A binder to this site on UU142, a UPF0122 protein from Ureaplasma, faces a mixed chemical problem. The mostly helical surface sets leucines and tyrosines among acidic and basic side chains, so covering its nonpolar parts risks stripping water from the charges beside them.

Target sequence: MLNKNKRWYLIALYDIYQGLLTTKQCEYFNLHYFKDLSFSEIAELKEISKSAISDCLNKVCDQLLKYEQALLIYEKNKKRNDLYTLINDSELVKKLKDI

Starting nanobody (VHH) sequence: QVQLVESGGGLVQPGGSLRLSCAASGFGNRSFLSYVMGWFRQAPGQGLEAVAAILPIGDETYYADSVKGRFTISRDNSKNTLYLQMNSLRAEDTAVYYCAADDLTNYSPDDLFQYWGQGTLVTVSS

Here is the predicted structure of the unmutated complex.
């Protein structure tokens, strides 16, 4: 349960901040977190060591956390979504989500 | 190496309050942000029970049903410190309480919370 929540949290941060990462960082994140490739499978595919993949993904995750610490976009979106449940106008909610 | 040091345990009467602290250090190239933090407890003759956990940023928290509404986990990332505010204490809350850290990137199902403090004793007794 907690391990599943850790994965979902990192994916949520990536969805917000991936535009601030390099193309290679996004590629490695996508291979591991969305394509479910193991570090060994990525290492073989990209012809690098398992430790290099691990180091890269740790740095990506640490960078995503630094962005969220500074910007709080995930946290503020969560609070906004809670408030939207109090609004009875579905068209207004739709417009608010597009901002 | 990650080090966790708990404080704030002691003897308290039923219905009372106590605040536990956990000072974290030794992160090397990582930081306190890299860790999900948690509190665990072990009563005499019982197994280890997860009490609460908190994600690195914001207020996303998890609580055991036995403590919901009475205990509040929080963290101060600027001080590398984890807290547990315990209110409305009961005799069954008597236990050694452990601070624990879990690397956010470690998804092994059998390897949750890799780093542990030595524990602080909380006794709730008349």

All structures and binding effects here are computed, and none is an experimental measurement. Residues are numbered sequentially along each chain, without an antibody numbering scheme. Mutations are always in the binder, and each design is made from and compared with the reference, the best design so far.

## Design 1

Binder Leu55 in CDR2 rests on target Tyr9, while binder Asp59 forms a salt bridge with target Lys78 but lies near the like-charged Glu75. What does L55F+D59T do?

Prediction: The design is superior by the score and becomes the reference. Phe55 spreads across target Leu2, Asn5, Lys6 and Tyr9, and Thr59 hydrogen-bonds to Glu75 and Lys78. Binder Tyr107 also gains a hydrogen bond to target Tyr33. Broader packing and relief of charge repulsion may both contribute.

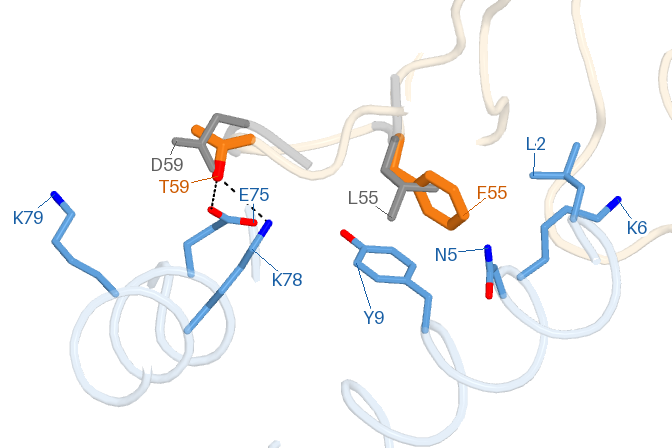
L55F+D59T is shown with target Leu2, Lys6, Tyr9, Glu75 and Lys78, with old side chains gray, new ones orange and target residues blue. Here and below, any dashes link polar atoms that lie close in one sampled model; the text counts only contacts that most of the models share.

## Design 2

Binder Glu60 hydrogen-bonds to target Tyr74 and pairs with Lys78. In CDR3, Tyr107 lies against target Asn3, Lys6, Arg7 and Tyr33. How does E60P+Y107L compare?

Prediction: The two are about level by the score, so the reference stays. Pro60 trades the polar links for contact with target Tyr9, and Leu107 still meets Lys6, Arg7 and Tyr33. New and retained packing may offset the lost bonds.

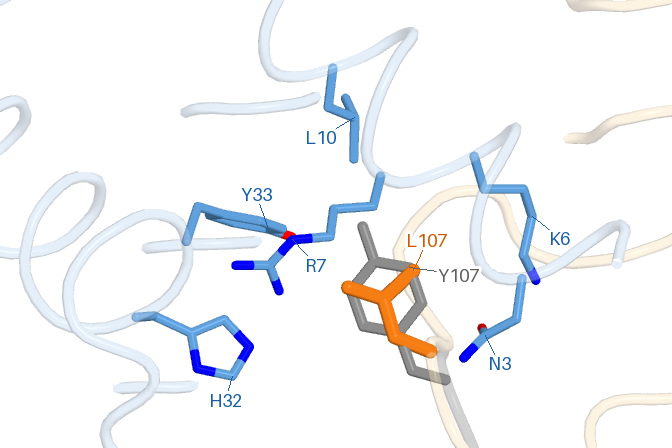
Y107L is shown with target Asn3, Lys6, Arg7 and Tyr33.

## Design 3

Binder Pro56 in CDR2 touches target Leu65, and Tyr107 sits by target Lys6, Arg7 and Tyr33. What follows from P56Y+Y107K?

Prediction: By the score, this design is far inferior. Tyr56 contacts target Tyr9 and Leu65, but Lys107 only grazes Asn3 and His32. A positive charge probably fits poorly beside target Lys6 and Arg7, though replacing the rigid proline could also unsettle CDR2.

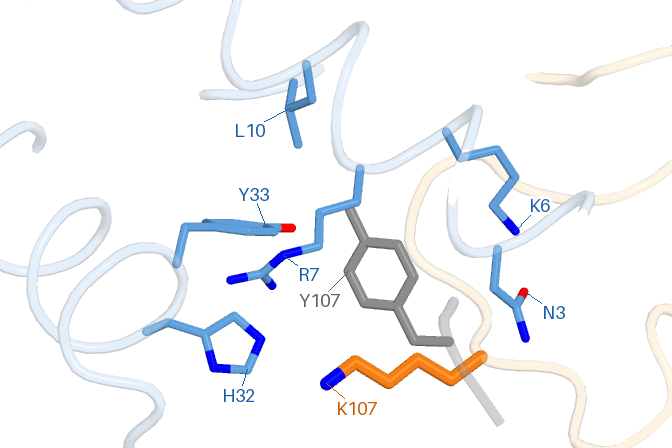
Y107K appears with target Asn3, Lys6, Arg7, His32 and Tyr33.

## Design 4

Binder Gly58 in CDR2 hardly reaches target Glu75, whereas Tyr107 both packs against and hydrogen-bonds to target Tyr33. Does G58Y+Y107Q change the ranking?

Prediction: The score is essentially unchanged, and the reference stands. Tyr58 adds little contact. Gln107 keeps a backbone hydrogen bond to target Asn3 and lies along Arg7 and Tyr33, suggesting that a neutral chain of sufficient reach can stand in for the ring.

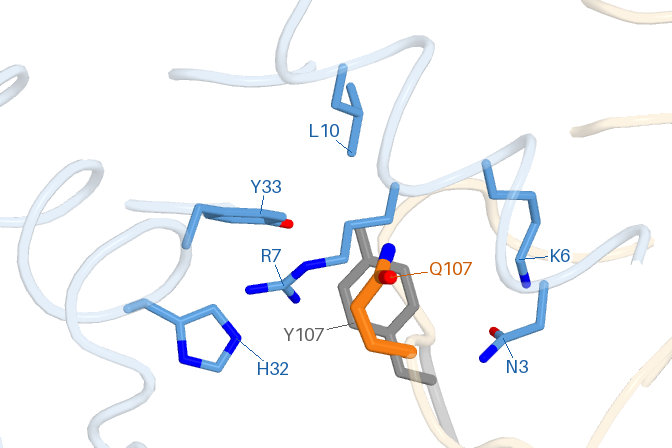
Y107Q is drawn among target Asn3, Arg7 and Tyr33.

## Design 5

Binder Leu33 in CDR1 leans on target Gln69, and Thr59 hydrogen-bonds to target Glu75 and Lys78. Where does L33I+T59S rank?

Prediction: It ranks as superior by the score, and both mutations carry forward. Ile33 reaches target Leu65 as well as Gln69. Ser59 keeps the backbone bonds and the side-chain bond to Glu75, losing the side-chain bond to Lys78. The added nonpolar contact may help, but the two effects cannot be separated.

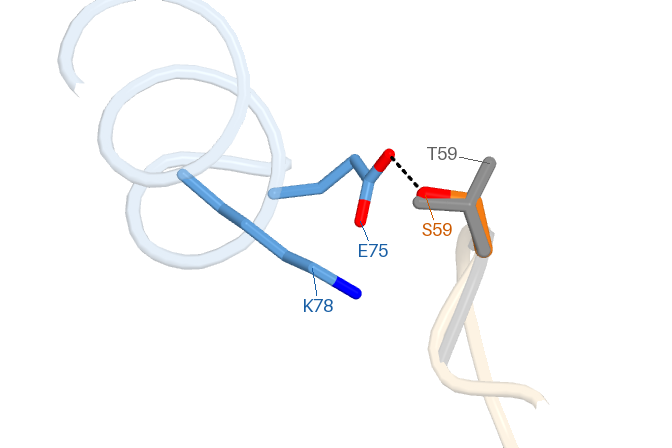
T59S is shown beside target Glu75 and Lys78.

## Design 6

In CDR3, Asp102 forms a salt bridge with target Lys6, while Thr105 hydrogen-bonds to target Asn58 and touches Cys61. What is the effect of D102Y+T105Y?

Prediction: The pair is inferior by the score. Tyr102 touches Lys6 without balancing its charge, and Tyr105 contacts target Leu10, Asn58, Cys61, Asp62 and Leu65. The pose shifts, and binder Arg30 and Ser34 lose their bonds to Asp62. These polar losses seem to outweigh the extra packing.

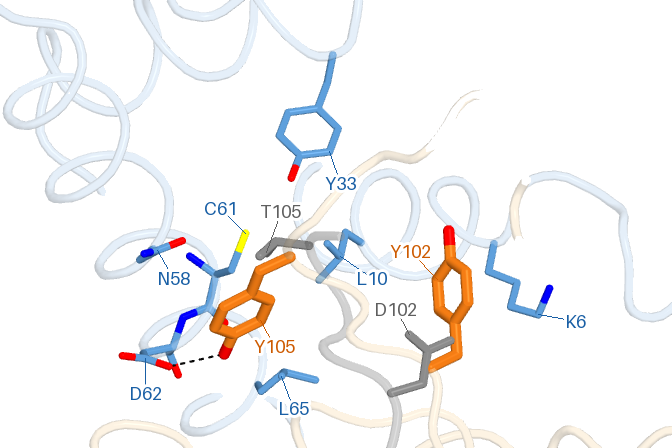
D102Y+T105Y appears with target Lys6, Asn58, Cys61 and Asp62.

## Design 7

Binder Asp102 and Tyr107 both contact target Lys6, the tyrosine also covering Asn3, Arg7 and Tyr33. How does D102W+Y107N fare?

Prediction: It comes out far inferior by the score. Trp102 lies against target Leu2, Asn3 and Lys6, while Asn107 meets target Phe39 in place of the tyrosine's partners. Losing the salt bridge, the ring's contacts or both could account for the drop.

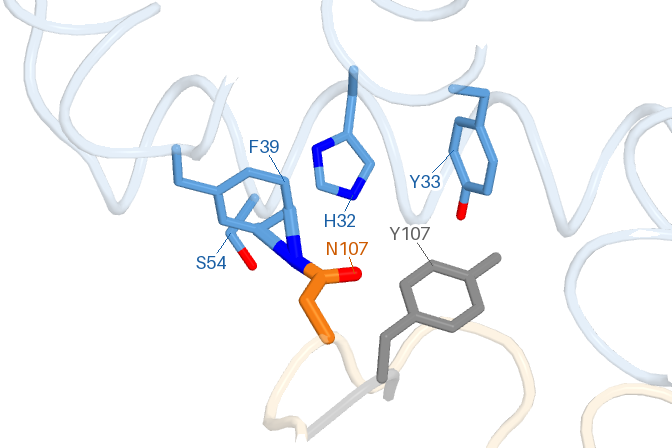
Y107N is shown with target His32, Tyr33 and Phe39, the old binder overlaid on the new pose.

## Design 8

Binder Ser59 bonds to target Glu75 through its hydroxyl and makes backbone hydrogen bonds with Glu75 and Lys78. What happens with S59Q alone?

Prediction: Glutamine is inferior to serine by the score. Gln59 merely brushes Glu75, and the hydrogen bonds disappear. Its amide probably sits too far from the backbone to reproduce the short hydroxyl's geometry.

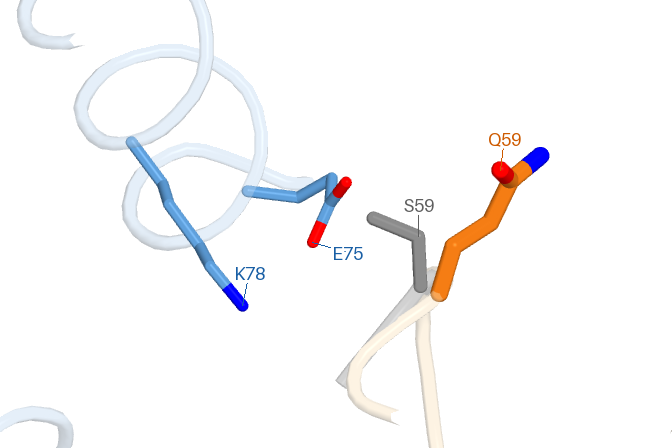
S59Q is drawn beside target Glu75 and Lys78.

## Design 9

Binder Val36 in CDR1 touches target Lys6, and Ser59 bonds to target Glu75 and Lys78. How does V36I+S59T compare?

Prediction: The result is inferior by the score. Ile36 still touches Lys6, but binder Asp102 loses its packing there, and Thr59 meets Glu75 without hydrogen bonds. Threonine makes those bonds in design 1, so it is not inherently unsuitable. The larger Ile36 may disturb the fit.

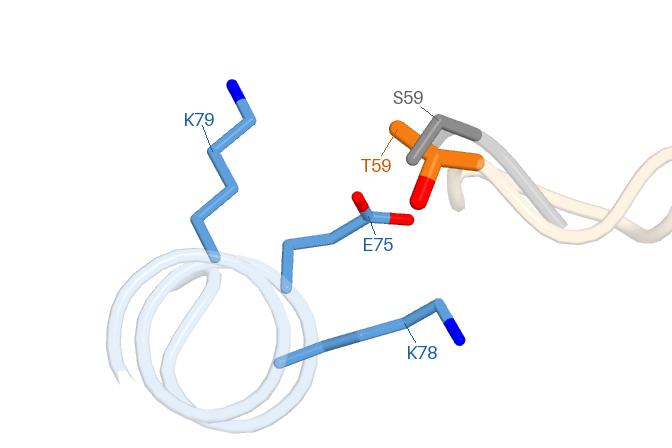
S59T appears with target Glu75, Lys78 and Lys79.

## Design 10

Binder Pro56 rests on target Tyr9 and Leu65, while Asp102 pairs with target Lys6. What comes of P56T+D102K?

Prediction: This design is far inferior by the score, and its modelled placement is too uncertain for contacts to be read. Lys102 would plausibly repel Lys6, and threonine may loosen a loop that proline restrains.

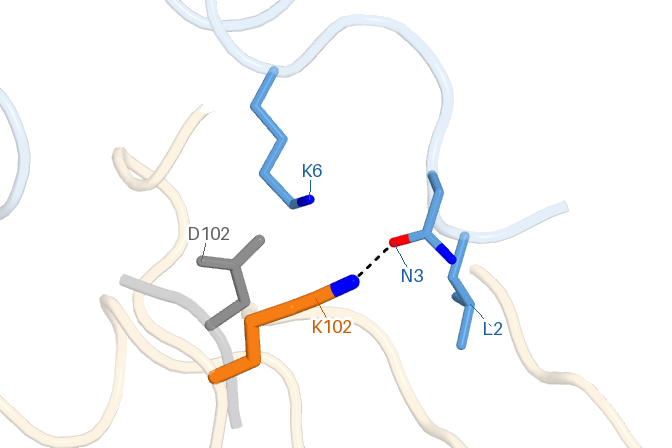
D102K is shown with target Leu2, Asn3 and Lys6.

## Design 11

Binder Leu104 in CDR3 sits among target Lys6, Tyr9, Leu10, Cys61 and Leu65. What does L104Y do?

Prediction: This single mutation leaves the design far inferior by the score, with no reliable binding geometry. The largely nonpolar space between the target helices probably suits leucine but cannot accommodate a longer, rigid ring tipped with a hydroxyl.

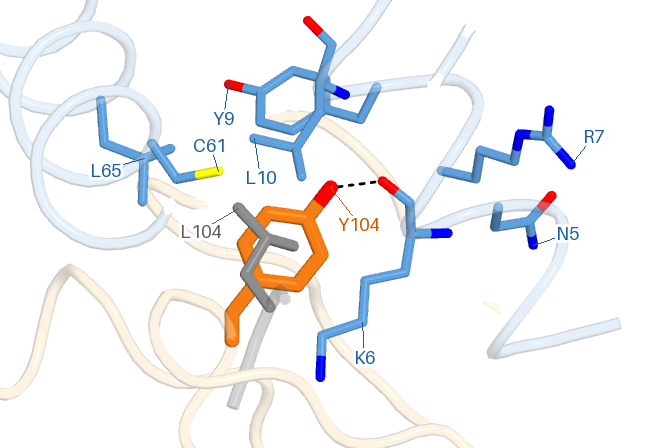
L104Y is drawn among target Lys6, Tyr9, Leu10, Cys61 and Leu65.

## Design 12

Binder Phe55 covers target Leu2, Asn5, Lys6 and Tyr9, and Asn106 in CDR3 makes a backbone hydrogen bond to Lys6. Where does F55K+N106G rank?

Prediction: By the score it is far inferior, and no dependable complex emerges. Lys55 would replace an aromatic surface with a positive charge near Lys6. Glycine could in principle keep the backbone bond, but may make CDR3 too flexible.

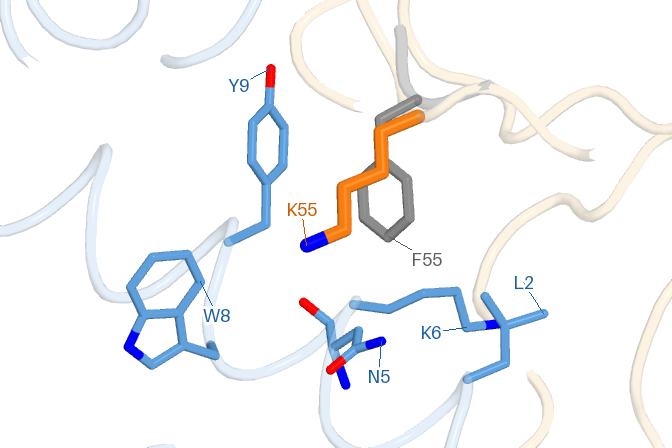
F55K is overlaid on the reference pose, with target Leu2, Asn5, Lys6 and Tyr9.

## Design 13

Binder Leu104 nestles against target Tyr9, Leu10 and Leu65, and Tyr107 lies along target Lys6 and Arg7. How does L104K+Y107R fare?

Prediction: The combination is far inferior by the score and cannot be placed on the target with confidence. Burying lysine in a nonpolar space is likely costly, as is bringing arginine up to basic residues. Either might suffice.

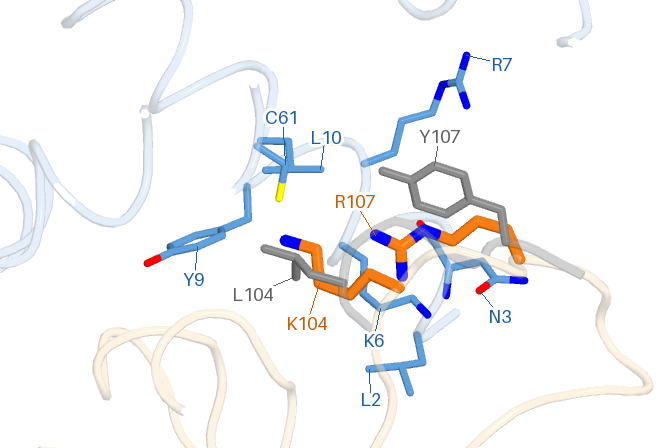
L104K+Y107R is superimposed on the reference pose, with target Lys6, Arg7, Tyr9 and Leu10.

## Design 14

Binder Ile57 in CDR2 contacts target Leu65, Glu68 and Gln69, while Asp102 balances the charge of target Lys6. What follows from I57T+D102I?

Prediction: The design is far inferior by the score, and its pose is unresolved. Threonine offers less nonpolar surface and isoleucine cannot form the salt bridge, so both changes may contribute.

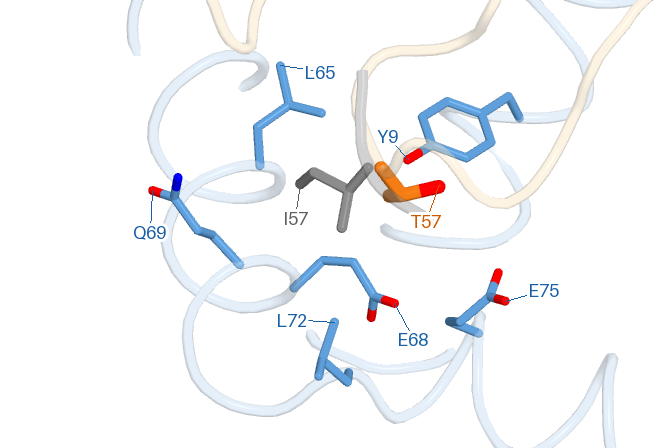
I57T is laid onto the reference pose, with target Leu65, Glu68 and Gln69.

## Design 15

Binder Val36 sits against target Lys6, and Glu60 in CDR2 forms a salt bridge with target Lys78. What is the effect of V36Y+E60A?

Prediction: Together they are far inferior by the score. Tyr36 contacts target Leu2, which binder Phe55 no longer reaches, and Ala60 scarcely meets Lys78. Since design 2 gives up Glu60 without a net penalty, bulk at position 36 is the likelier cause, although no design isolates it.

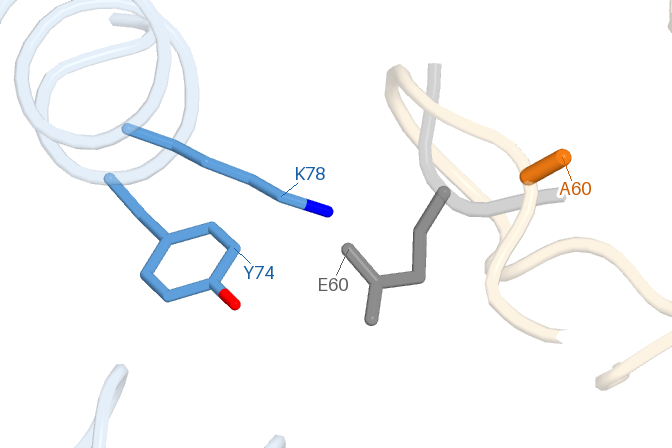
E60A is shown with target Tyr74 and Lys78.

## Design 16

Binder Leu112 in CDR3 touches Leu2, near the target's N terminus. What happens with L112N?

Prediction: Asparagine is superior by the score, making this the new reference. Asn112 has little contact with Leu2, but binder Asp111 now packs against that residue and hydrogen-bonds to its backbone, and binder Asp102 also reaches it. A few contacts elsewhere are lost. The benefit appears indirect, perhaps letting the target's terminus settle against CDR3.

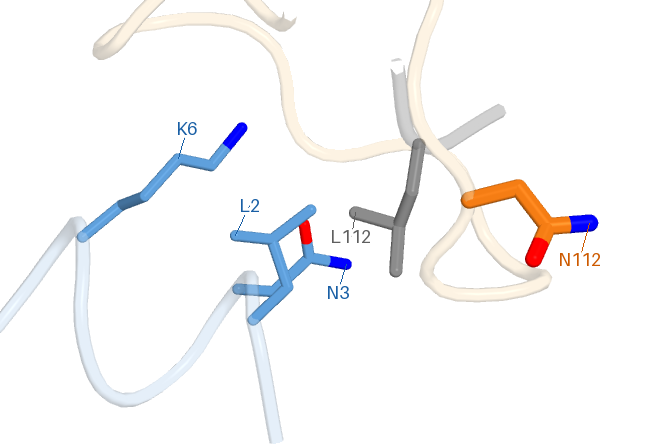
L112N appears with target Leu2, Asn3 and Lys6.

## Design 17

Binder Ser59 hydrogen-bonds to target Glu75, while Asp102 touches target Leu2 and pairs with Lys6. How does S59N+D102F compare?

Prediction: It is far inferior to the reference by the score. Asn59 makes only a backbone bond to target Lys78, and Phe102 meets Leu2 and Lys6 without a charge pair. Binder Arg30 also loses target Asn58 and Asp62. The added nonpolar contact probably cannot repay these polar losses.

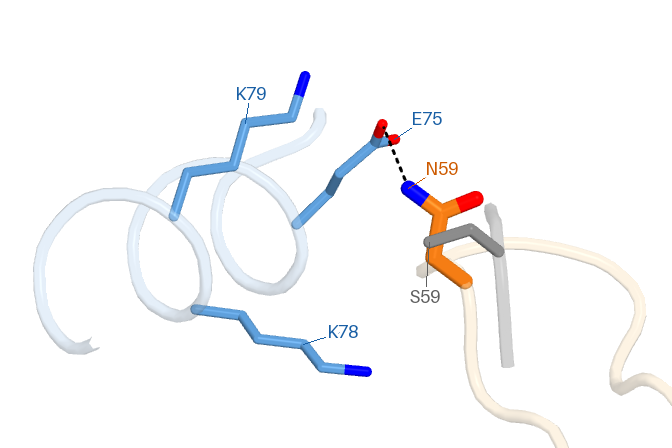
S59N is drawn with target Glu75, Lys78 and Lys79.

## Design 18

Binder Tyr107 contacts target Asn3, Lys6, Arg7 and Tyr33. Binder Asp111 touches target Met1 and hydrogen-bonds to Leu2 and Asn3. What does Y107P+D111V do?

Prediction: The design is inferior by the score. Pro107 meets target Phe39, and Val111 lies against target Leu2, Lys4 and Lys6, pairing backbones with Lys4. This rearrangement seems only partly to replace the contacts of the ring and carboxylate.

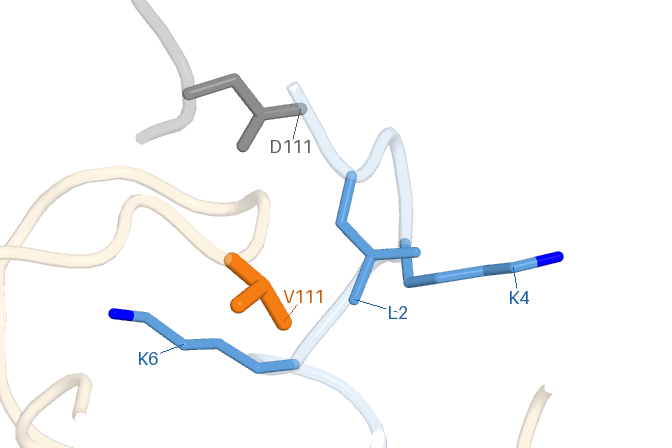
D111V is shown with target Leu2, Lys4 and Lys6, the old binder overlaid on the new pose.

## What this target wants

Design 16 is the best overall. It carries L33I+L55F+D59S+L112N, is far superior to the start by the score, and has a confidently predicted interface.

Its sequence: QVQLVESGGGLVQPGGSLRLSCAASGFGNRSFISYVMGWFRQAPGQGLEAVAAIFPIGSETYYADSVKGRFTISRDNSKNTLYLQMNSLRAEDTAVYYCAADDLTNYSPDDNFQYWGQGTLVTVSS

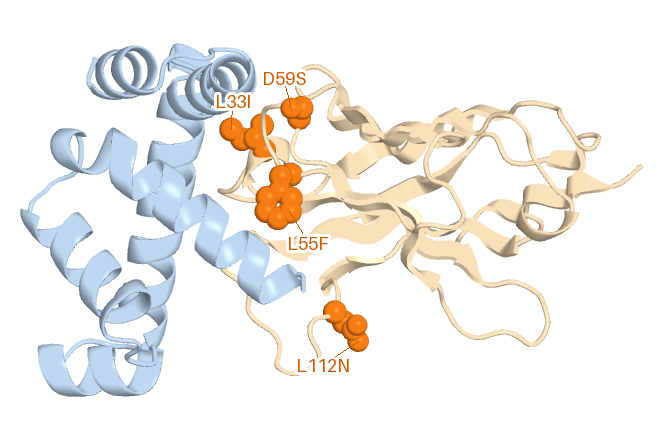
The whole final complex is shown with the target pale blue, the binder pale orange and side chains that differ from the start as orange spheres.

The predictions favor a fitted nonpolar center. Binder Leu104 fills the space beside target Tyr9, Leu10, Cys61 and Leu65, supported by aromatic Phe55, rigid Pro56, compact Val36 and the aliphatic Ile33 and Ile57.

Around that center, they favor matched polar groups. Binder Asp102 pairs with target Lys6, and every design replacing it is inferior, though each carries a second mutation. Binder Arg30, Ser34 and Thr105 engage the patch formed by target Asn58 and Asp62. A short hydroxyl side chain at binder position 59 suits target Glu75, and asparagine is preferred to leucine at 112, with neighboring Asp111 holding the target's N terminus. At binder position 107, tyrosine fits, while leucine and glutamine appear tolerated.

The predictions argue most directly against tyrosine at binder position 104 and glutamine at 59. With less certainty, because the mutations come in pairs, they also disfavor bulk at 36, trading salt bridges for extra packing, and positive charge at 55, 102, 104 or 107, near the target's Lys6 and Arg7.